User: How can a small protein grip a surface that mixes exposed aromatic rings with arginines and lysines? The target is a ribonuclease P protein component from unclassified Elusimicrobiota, and the minibinder has 92 residues.

Target sequence: MTEGLGFGPDARLLDRADFRAVFKEGKKTVGKWLILWHRAGPADRAPRLGLSVSSKVGGAVRRNRLKRLLRETFRLRRAQLAEGLSVVAYPRPGCPWTSRADAERDFLELLKRAGLLRA

Starting binder: GDAADELDGKPVYLIQIGNYLIASTAKDNVVTVTLEKVTEEKLEEYKKLSDESFEKLSDELQDIIMDAAFELQAEANLTVGQSKTVKVKLPD

Computed backbone of the complex, before any changes:
Amino acid sequence: MTEGLGFGPDARLLDRADFRAVFKEGKKTVGKWLILWHRAGPADRAPRLGLSVSSKVGGAVRRNRLKRLLRETFRLRRAQLAEGLSVVAYPRPGCPWTSRADAERDFLELLKRAGLLRA
Amino acid sequence: GDAADELDGKPVYLIQIGNYLIASTAKDNVVTVTLEKVTEEKLEEYKKLSDESFEKLSDELQDIIMDAAFELQAEANLTVGQSKTVKVKLPD
């Protein structure tokens, strides 16, 4: 299930067209427990997040927990992200995160590797 | 359900990633999304298809297909030419 689709007024989430554009045109950065697809955008647009969480990570409770950890991490780190960024986060099967700090560690590592943090 | 009938076994969404093609079909309330390496001839055949068929699908089907597409690209070993399939059972 994709969490970045445009439901309600939350401008932090990717709309459906942006979600597709990230898949078709974005770059992929692969980590042990997390994969990011990411695409540059206009500098006057705030960064936006999409979530793609496979049923292979667990049942609904587990999937929703991983989504929450990623949304909270994004919310807290959004000001540090490159302007205009569209990013889709995919926690991999077997992902062991139990806290937001776990998700944040893996998220920041990939963002740094991909050059997506502001200077 | 009605979303599965919209696909009726026909490929309706095609994404090219290098020499790989993602296509989706649905039958009997199961959406099947496949990533496979294809010949250049097959790829040219698919490039003639329009994205319009995907945009006519229900929001539910579009979301399911895109989630499966990300999963396929995340998990397939493209270095060795691996084909992979994701099947999603639609709720009644």

Advisor: It has to cover the rings while accommodating the charges around them. Initially, the binder's third helix lies across the target's Phe19, Phe23 and Trp37, and acidic binder residues pair with Arg16, Arg20, Lys24 and Lys56. None of these binders has been made or assayed, so all structures and binding effects are predictions.

User: The first step changes the binder's phenylalanine 54 to methionine, in helix 2. What happens?

Advisor: Predicted affinity increases, and this becomes the running best. Both side chains rest against the target's Arg20, but flexible methionine may follow its long carbon chain more comfortably. Contacts also shift elsewhere, with the binder's Ile17 reaching Arg20 and Lys24 while its Ile15 and Ile22 leave Phe23.

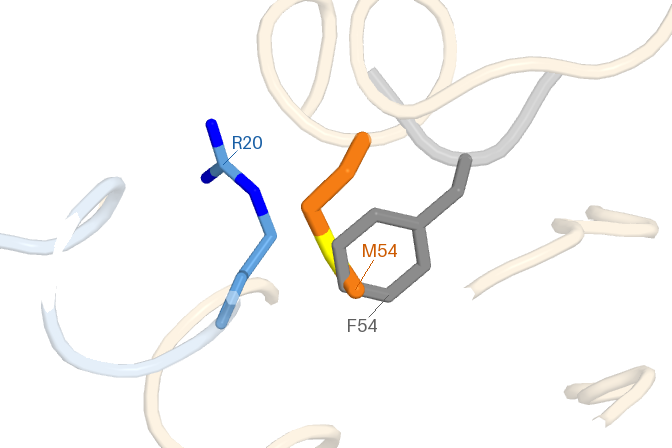
Phenylalanine 54 to methionine beside Arg20, with the old side chain gray, the new one orange and the target blue. Throughout, dashed lines are the polar contacts of just the one model drawn; only those that persist from model to model count as bonds in the text.

User: And glutamate 55 to alanine, next door?

Advisor: The calculation favors it, so it is carried forward. The salt bridge to the target's Arg20 goes, and alanine hardly reaches that residue. Meanwhile the binder's Leu14 and Gln16 settle against Phe23, with Gln16 hydrogen bonding to its backbone. An exposed salt bridge may be worth little, since water solvates both charges well.

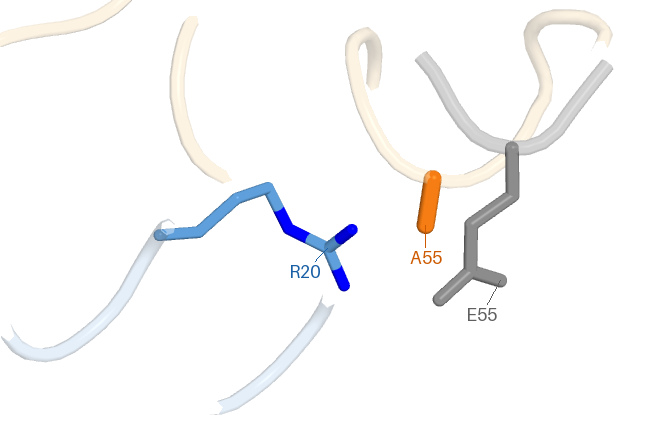
Glutamate 55 to alanine, with the target's Arg20.

User: What about phenylalanine 70 to tyrosine in helix 3, with glutamine 82 to glutamate in strand 4?

Advisor: Predicted binding is far weaker, and the pair is dropped. The binder's Phe70 sits among the target's Phe19, Val22, Phe23, Trp37 and Val88, whereas Gln82 has no lasting contact. The variant cannot be placed reliably. A hydroxyl in that nonpolar pocket is suspect, but this step cannot separate the mutations.

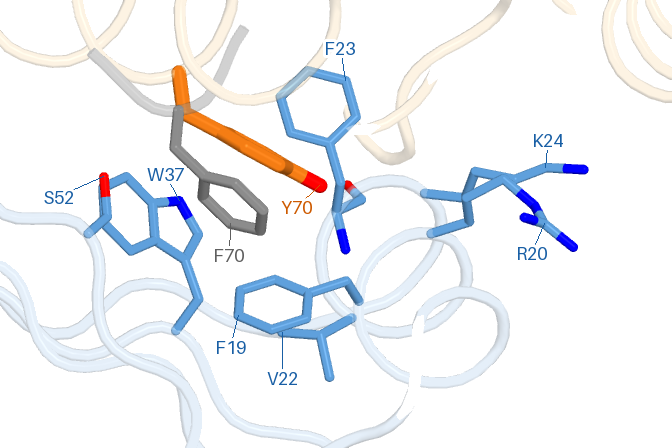
Phenylalanine 70 to tyrosine, overlaid on the earlier pose, with target residues including Phe19, Phe23 and Trp37.

User: How does glutamate 75 to aspartate fare, in the loop after helix 3?

Advisor: It ranks much lower. In the running best, Glu75 forms a salt bridge with the target's Arg92. Aspartate loses it and only grazes Lys56, and the binder's Gln16 loses its backbone hydrogen bond to Phe23. The charge is unchanged, so the shorter reach is the likely problem.

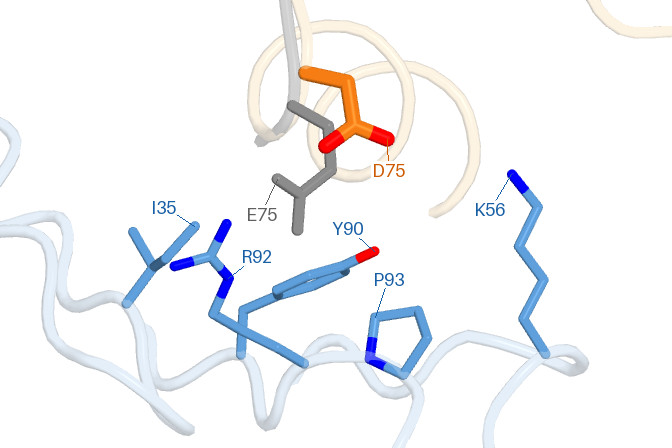
Glutamate 75 to aspartate, with the target's Lys56, Tyr90 and Arg92 among the residues drawn.

User: And phenylalanine 70 to tyrosine alone?

Advisor: Predicted affinity decreases sharply, again with no dependable pose. This mutation is therefore enough to do the damage without Glu82. The target's pocket probably has little room for a hydroxyl, or no suitable partner to replace the water it would shed.

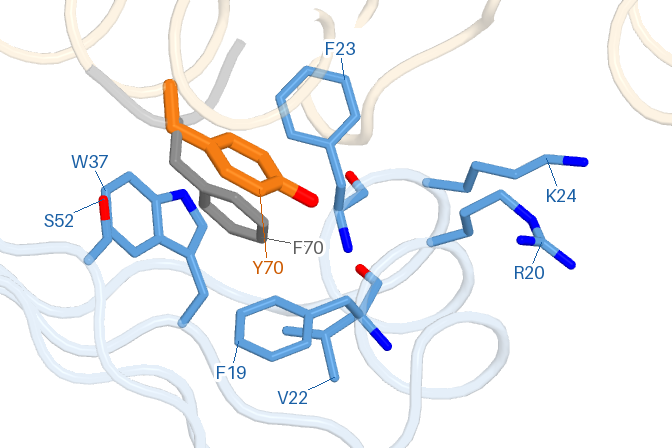
Phenylalanine 70 to tyrosine on the earlier design's pose, near the target's Phe19, Val22, Phe23 and Trp37.

User: What does glutamine 73 to histidine do, further along helix 3?

Advisor: It gives a much poorer predicted binder. Gln73 lies against the target's Phe23 and Lys28 and hydrogen bonds to Lys28 and Trp37. Histidine keeps the Trp37 bond and the bond involving backbone, but loses the side-chain bond to Lys28. A rigid ring may be unable to satisfy both partners as a flexible amide can.

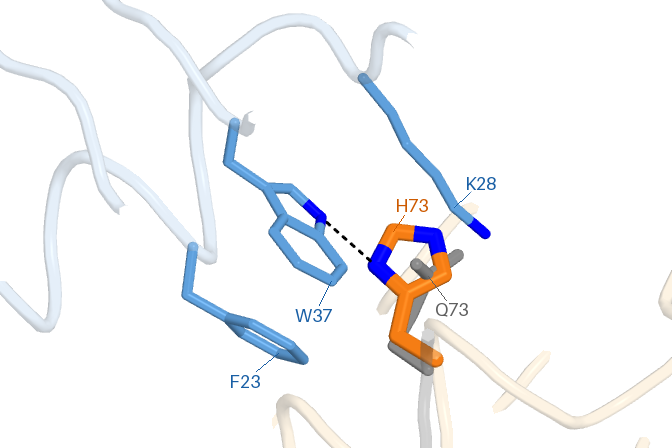
Glutamine 73 to histidine, with the target's Phe23, Lys28 and Trp37.

User: Suppose we combine methionine 54 to asparagine with methionine 66 to valine, in helices 2 and 3.

Advisor: The calculation strongly disfavors that. Both methionines lean on the target's Arg20. Asn54 makes no consistent contact, and Val66 touches Phe19 and Phe23 but leaves Arg20. The binder's Asp63 gains a salt bridge to Arg20, which apparently cannot replace the nonpolar cover. Valine also suits helices poorly, though neither mutation can be singled out.

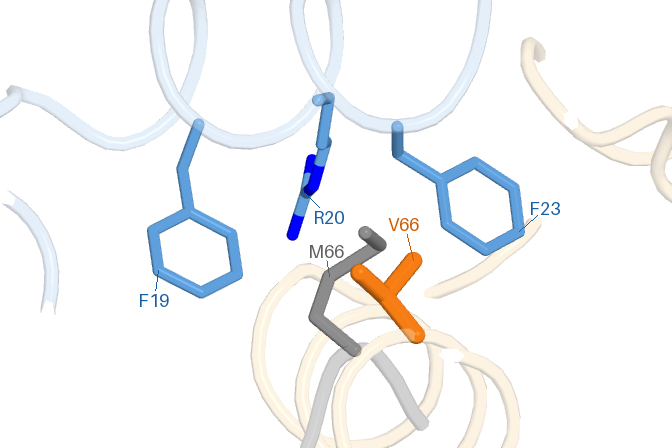
Methionine 66 to valine, with the target's Phe19, Arg20 and Phe23.

User: What about isoleucine 15 to leucine in strand 1, plus aspartate 59 to glutamate in helix 3?

Advisor: Predicted binding is weaker. Either residue at position 15 only brushes the target's Phe23 and Lys24, and either acid at 59 packs against Arg16 and forms a salt bridge with it. The contacts do not explain the decline.

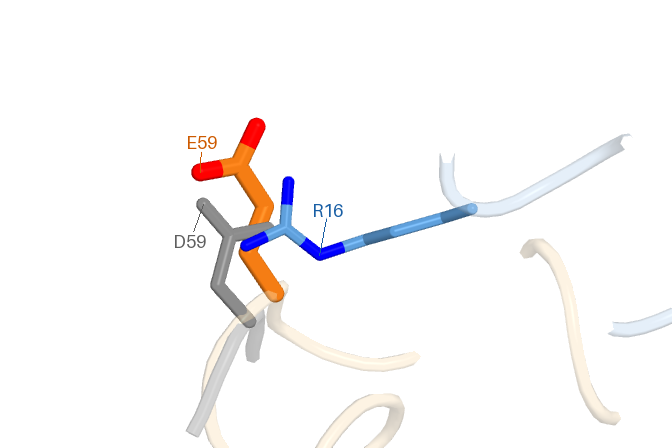
Aspartate 59 to glutamate, with the target's Arg16.

User: Next is leucine 14 to tyrosine in strand 1, with methionine 66 to phenylalanine.

Advisor: This variant ranks far below the running best. Leu14 touches the target's Phe23 and Lys24, but Tyr14 holds neither. Phe66 retains Arg20 and loses Phe23. The binder's Ile17 moves its backbone hydrogen bond from Lys24 to Phe23 and gains Gly26 and Lys27. Even so, both new rings miss Phe23, a plausible cost that cannot be divided between them.

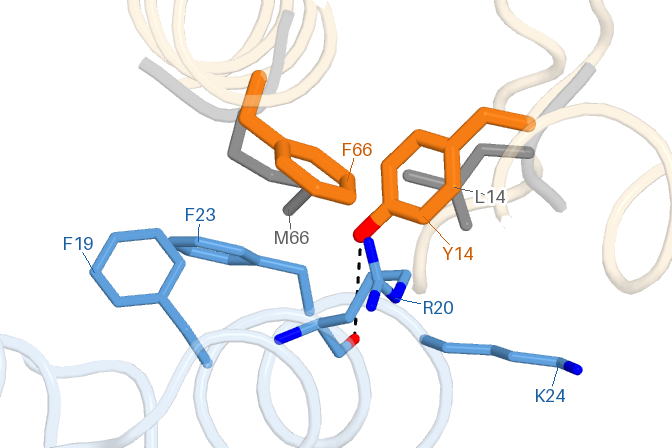
Methionine 66 to phenylalanine and leucine 14 to tyrosine, with the target's Phe19, Arg20, Phe23 and Lys24.

User: And alanine 69 to valine, in helix 3?

Advisor: Predicted affinity decreases substantially. Both residues contact the target's Phe23, and the only contact lost is between the binder's Phe70 and Val22. That hardly explains so large an effect. Valine's branch may crowd a tight junction or strain the helix.

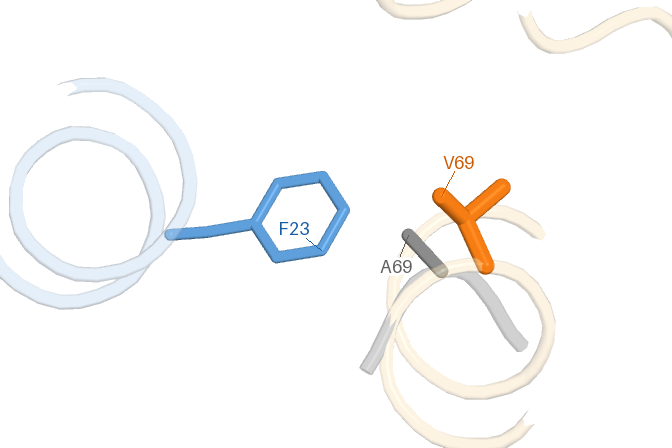
Alanine 69 to valine, with the target's Phe23.

User: What follows from glutamine 16 to glycine in the binder's first strand, with alanine 55 to glutamate?

Advisor: The result is a better predicted binder and the new running best. Gly16 gives up glutamine's packing on the target's Phe23 and Lys24 and its hydrogen bond to the Phe23 backbone. The binder's Ile17 now bonds backbone to backbone with Phe23 instead of Lys24, and reaches Gly26 and Lys27. The restored Glu55 scarcely meets Arg20.

Glycine may let the neighboring loop settle closer, but it is not tested alone. A similar Ile17 shift accompanies the Tyr14 and Phe66 pair, so that shift does not guarantee a gain.

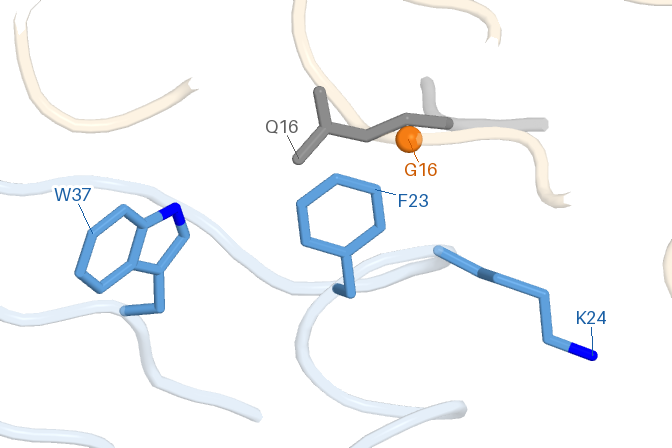
Binder glutamine 16 to glycine, with the target's Phe23, Lys24 and Trp37.

User: From there, what about isoleucine 17 to glutamine with phenylalanine 70 to tyrosine?

Advisor: Predicted binding is much weaker. Ile17 spans the target's Glu25 through Lys28 and touches Trp37, while Phe70 fills the aromatic pocket. The variant has no trustworthy pose, like every design containing Tyr70, so it says little about Gln17.

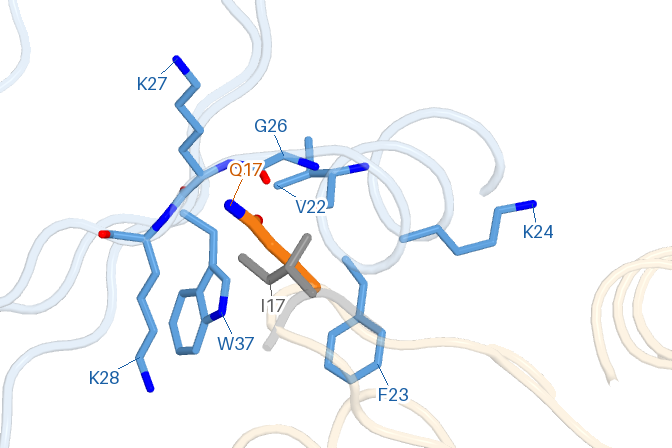
Isoleucine 17 to glutamine, overlaid on the earlier pose, with target residues including Phe23, Gly26, Lys28 and Trp37.

User: Then isoleucine 17 to glutamine by itself?

Advisor: It ranks lower. Glutamine preserves the backbone hydrogen bond to the target's Phe23 and the contact with Gly26, but loses Glu25, Lys27, Lys28 and Trp37. The branched hydrocarbon seems to supply packing that a polar amide does not.

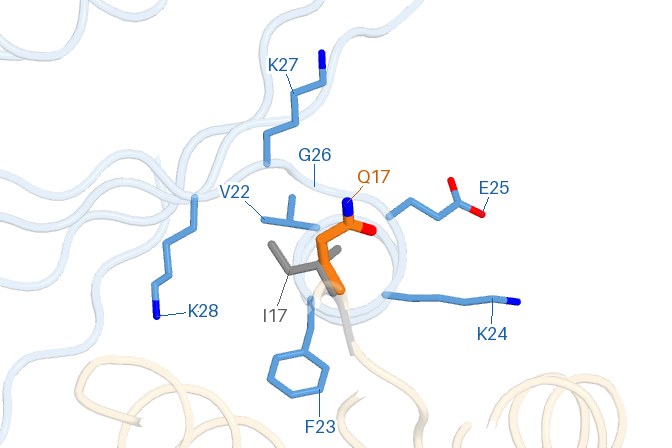
Isoleucine 17 to glutamine, with the target's Val22 through Lys28.

User: How about aspartate 51 to asparagine in helix 2, with phenylalanine 70 to isoleucine?

Advisor: The pair is heavily disfavored by the calculation. Asn51 reduces a salt bridge with the target's Lys24 to a hydrogen bond. Ile70 still touches Phe19, Phe23 and Trp37, but trades Val88 for Ser52 and Tyr90, and the binder's Gln73 loses a hydrogen bond to Lys28. The missing charge, the missing ring or both could be responsible.

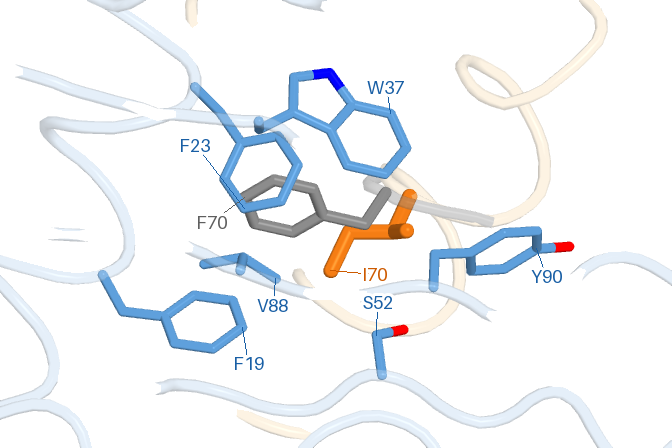
Phenylalanine 70 to isoleucine, with the target's Phe19, Phe23, Trp37, Ser52, Val88 and Tyr90.

User: And the binder's glycine 16 to tyrosine, with alanine 74 to aspartate in helix 3?

Advisor: Predicted affinity decreases greatly, and no reliable pose emerges. Ala74 nestles against the target's Trp37 and Tyr90, with a backbone hydrogen bond to Lys28, so aspartate could bury a charge against those rings. Tyr16 could also obstruct the close approach to Phe23 and Lys24. Their effects cannot be separated.

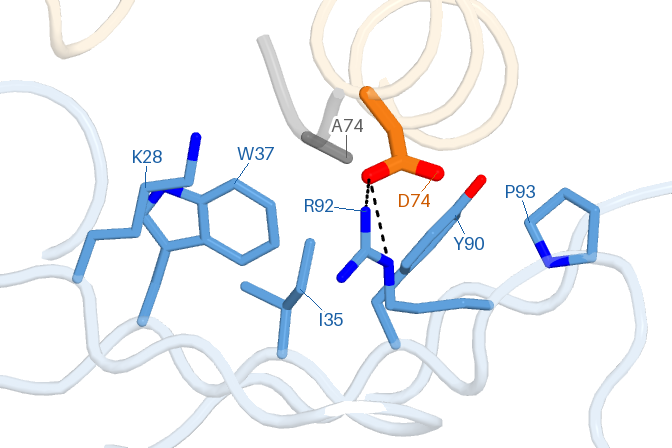
Alanine 74 to aspartate on the earlier pose, with target residues including Lys28, Trp37 and Tyr90.

User: What about methionine 54 to tyrosine with aspartate 59 to glutamate?

Advisor: Predicted binding is essentially unchanged, so the running best stays. Tyr54 still lies against the target's Arg20, and Glu59 keeps the Arg16 salt bridge. Both appear tolerated, unless their effects cancel. This hints that Leu15 causes the earlier decline seen with Glu59, although the backgrounds differ.

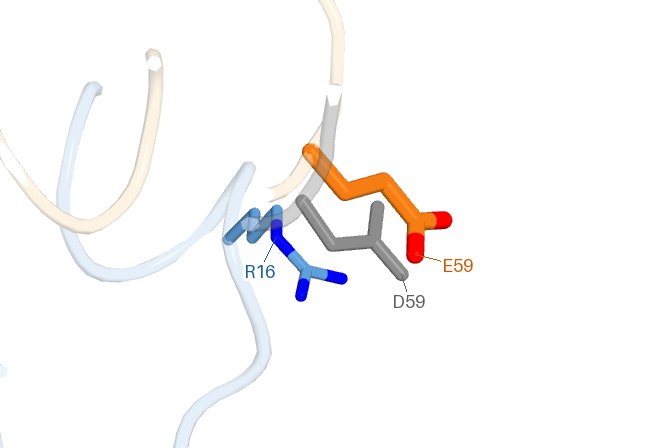
Aspartate 59 to glutamate, beside the target's Arg16.

User: Which design is best overall, and what does this target want?

Advisor: The design from step 11 is best, ranking far above the start with a confidently predicted interface. Since position 55 returns to glutamate, its only net mutations are phenylalanine 54 to methionine and glutamine 16 to glycine.

Final binder: GDAADELDGKPVYLIGIGNYLIASTAKDNVVTVTLEKVTEEKLEEYKKLSDESMEKLSDELQDIIMDAAFELQAEANLTVGQSKTVKVKLPD

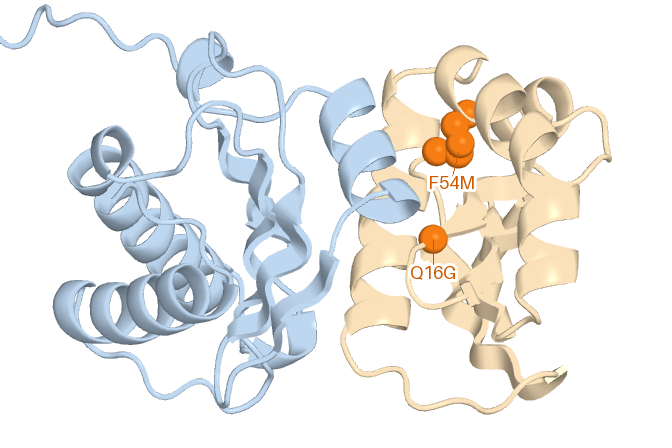
The final complex, with the target pale blue, the binder pale orange and side chains that differ from the start as orange spheres.

The predictions favor a snug nonpolar center. The binder's Phe70 fills the pocket formed by the target's Phe19, Phe23, Trp37 and Val88, with small Ala69 beside Phe23 and hydrophobic Ile17 along Glu25 to Lys28. Flexible Gln73 bonds to Lys28 and Trp37, and Glu75 has the length to reach Arg92. Met54 is favored over the original phenylalanine against Arg20.

Support for the binder's Leu14, Gly16, Asp51, Met66 and Ala74 comes only from paired mutations. It suggests aliphatic cover for the target's Phe23, little bulk at binder positions 16 and 74, and an acid facing Lys24. Binder acids at 59 and 63 pair with the target's Arg16, while a salt bridge from 55 appears dispensable.

The calculations argue against a hydroxyl at binder position 70, branching at 69, histidine at 73, a shorter acid at 75 and a polar amide at 17.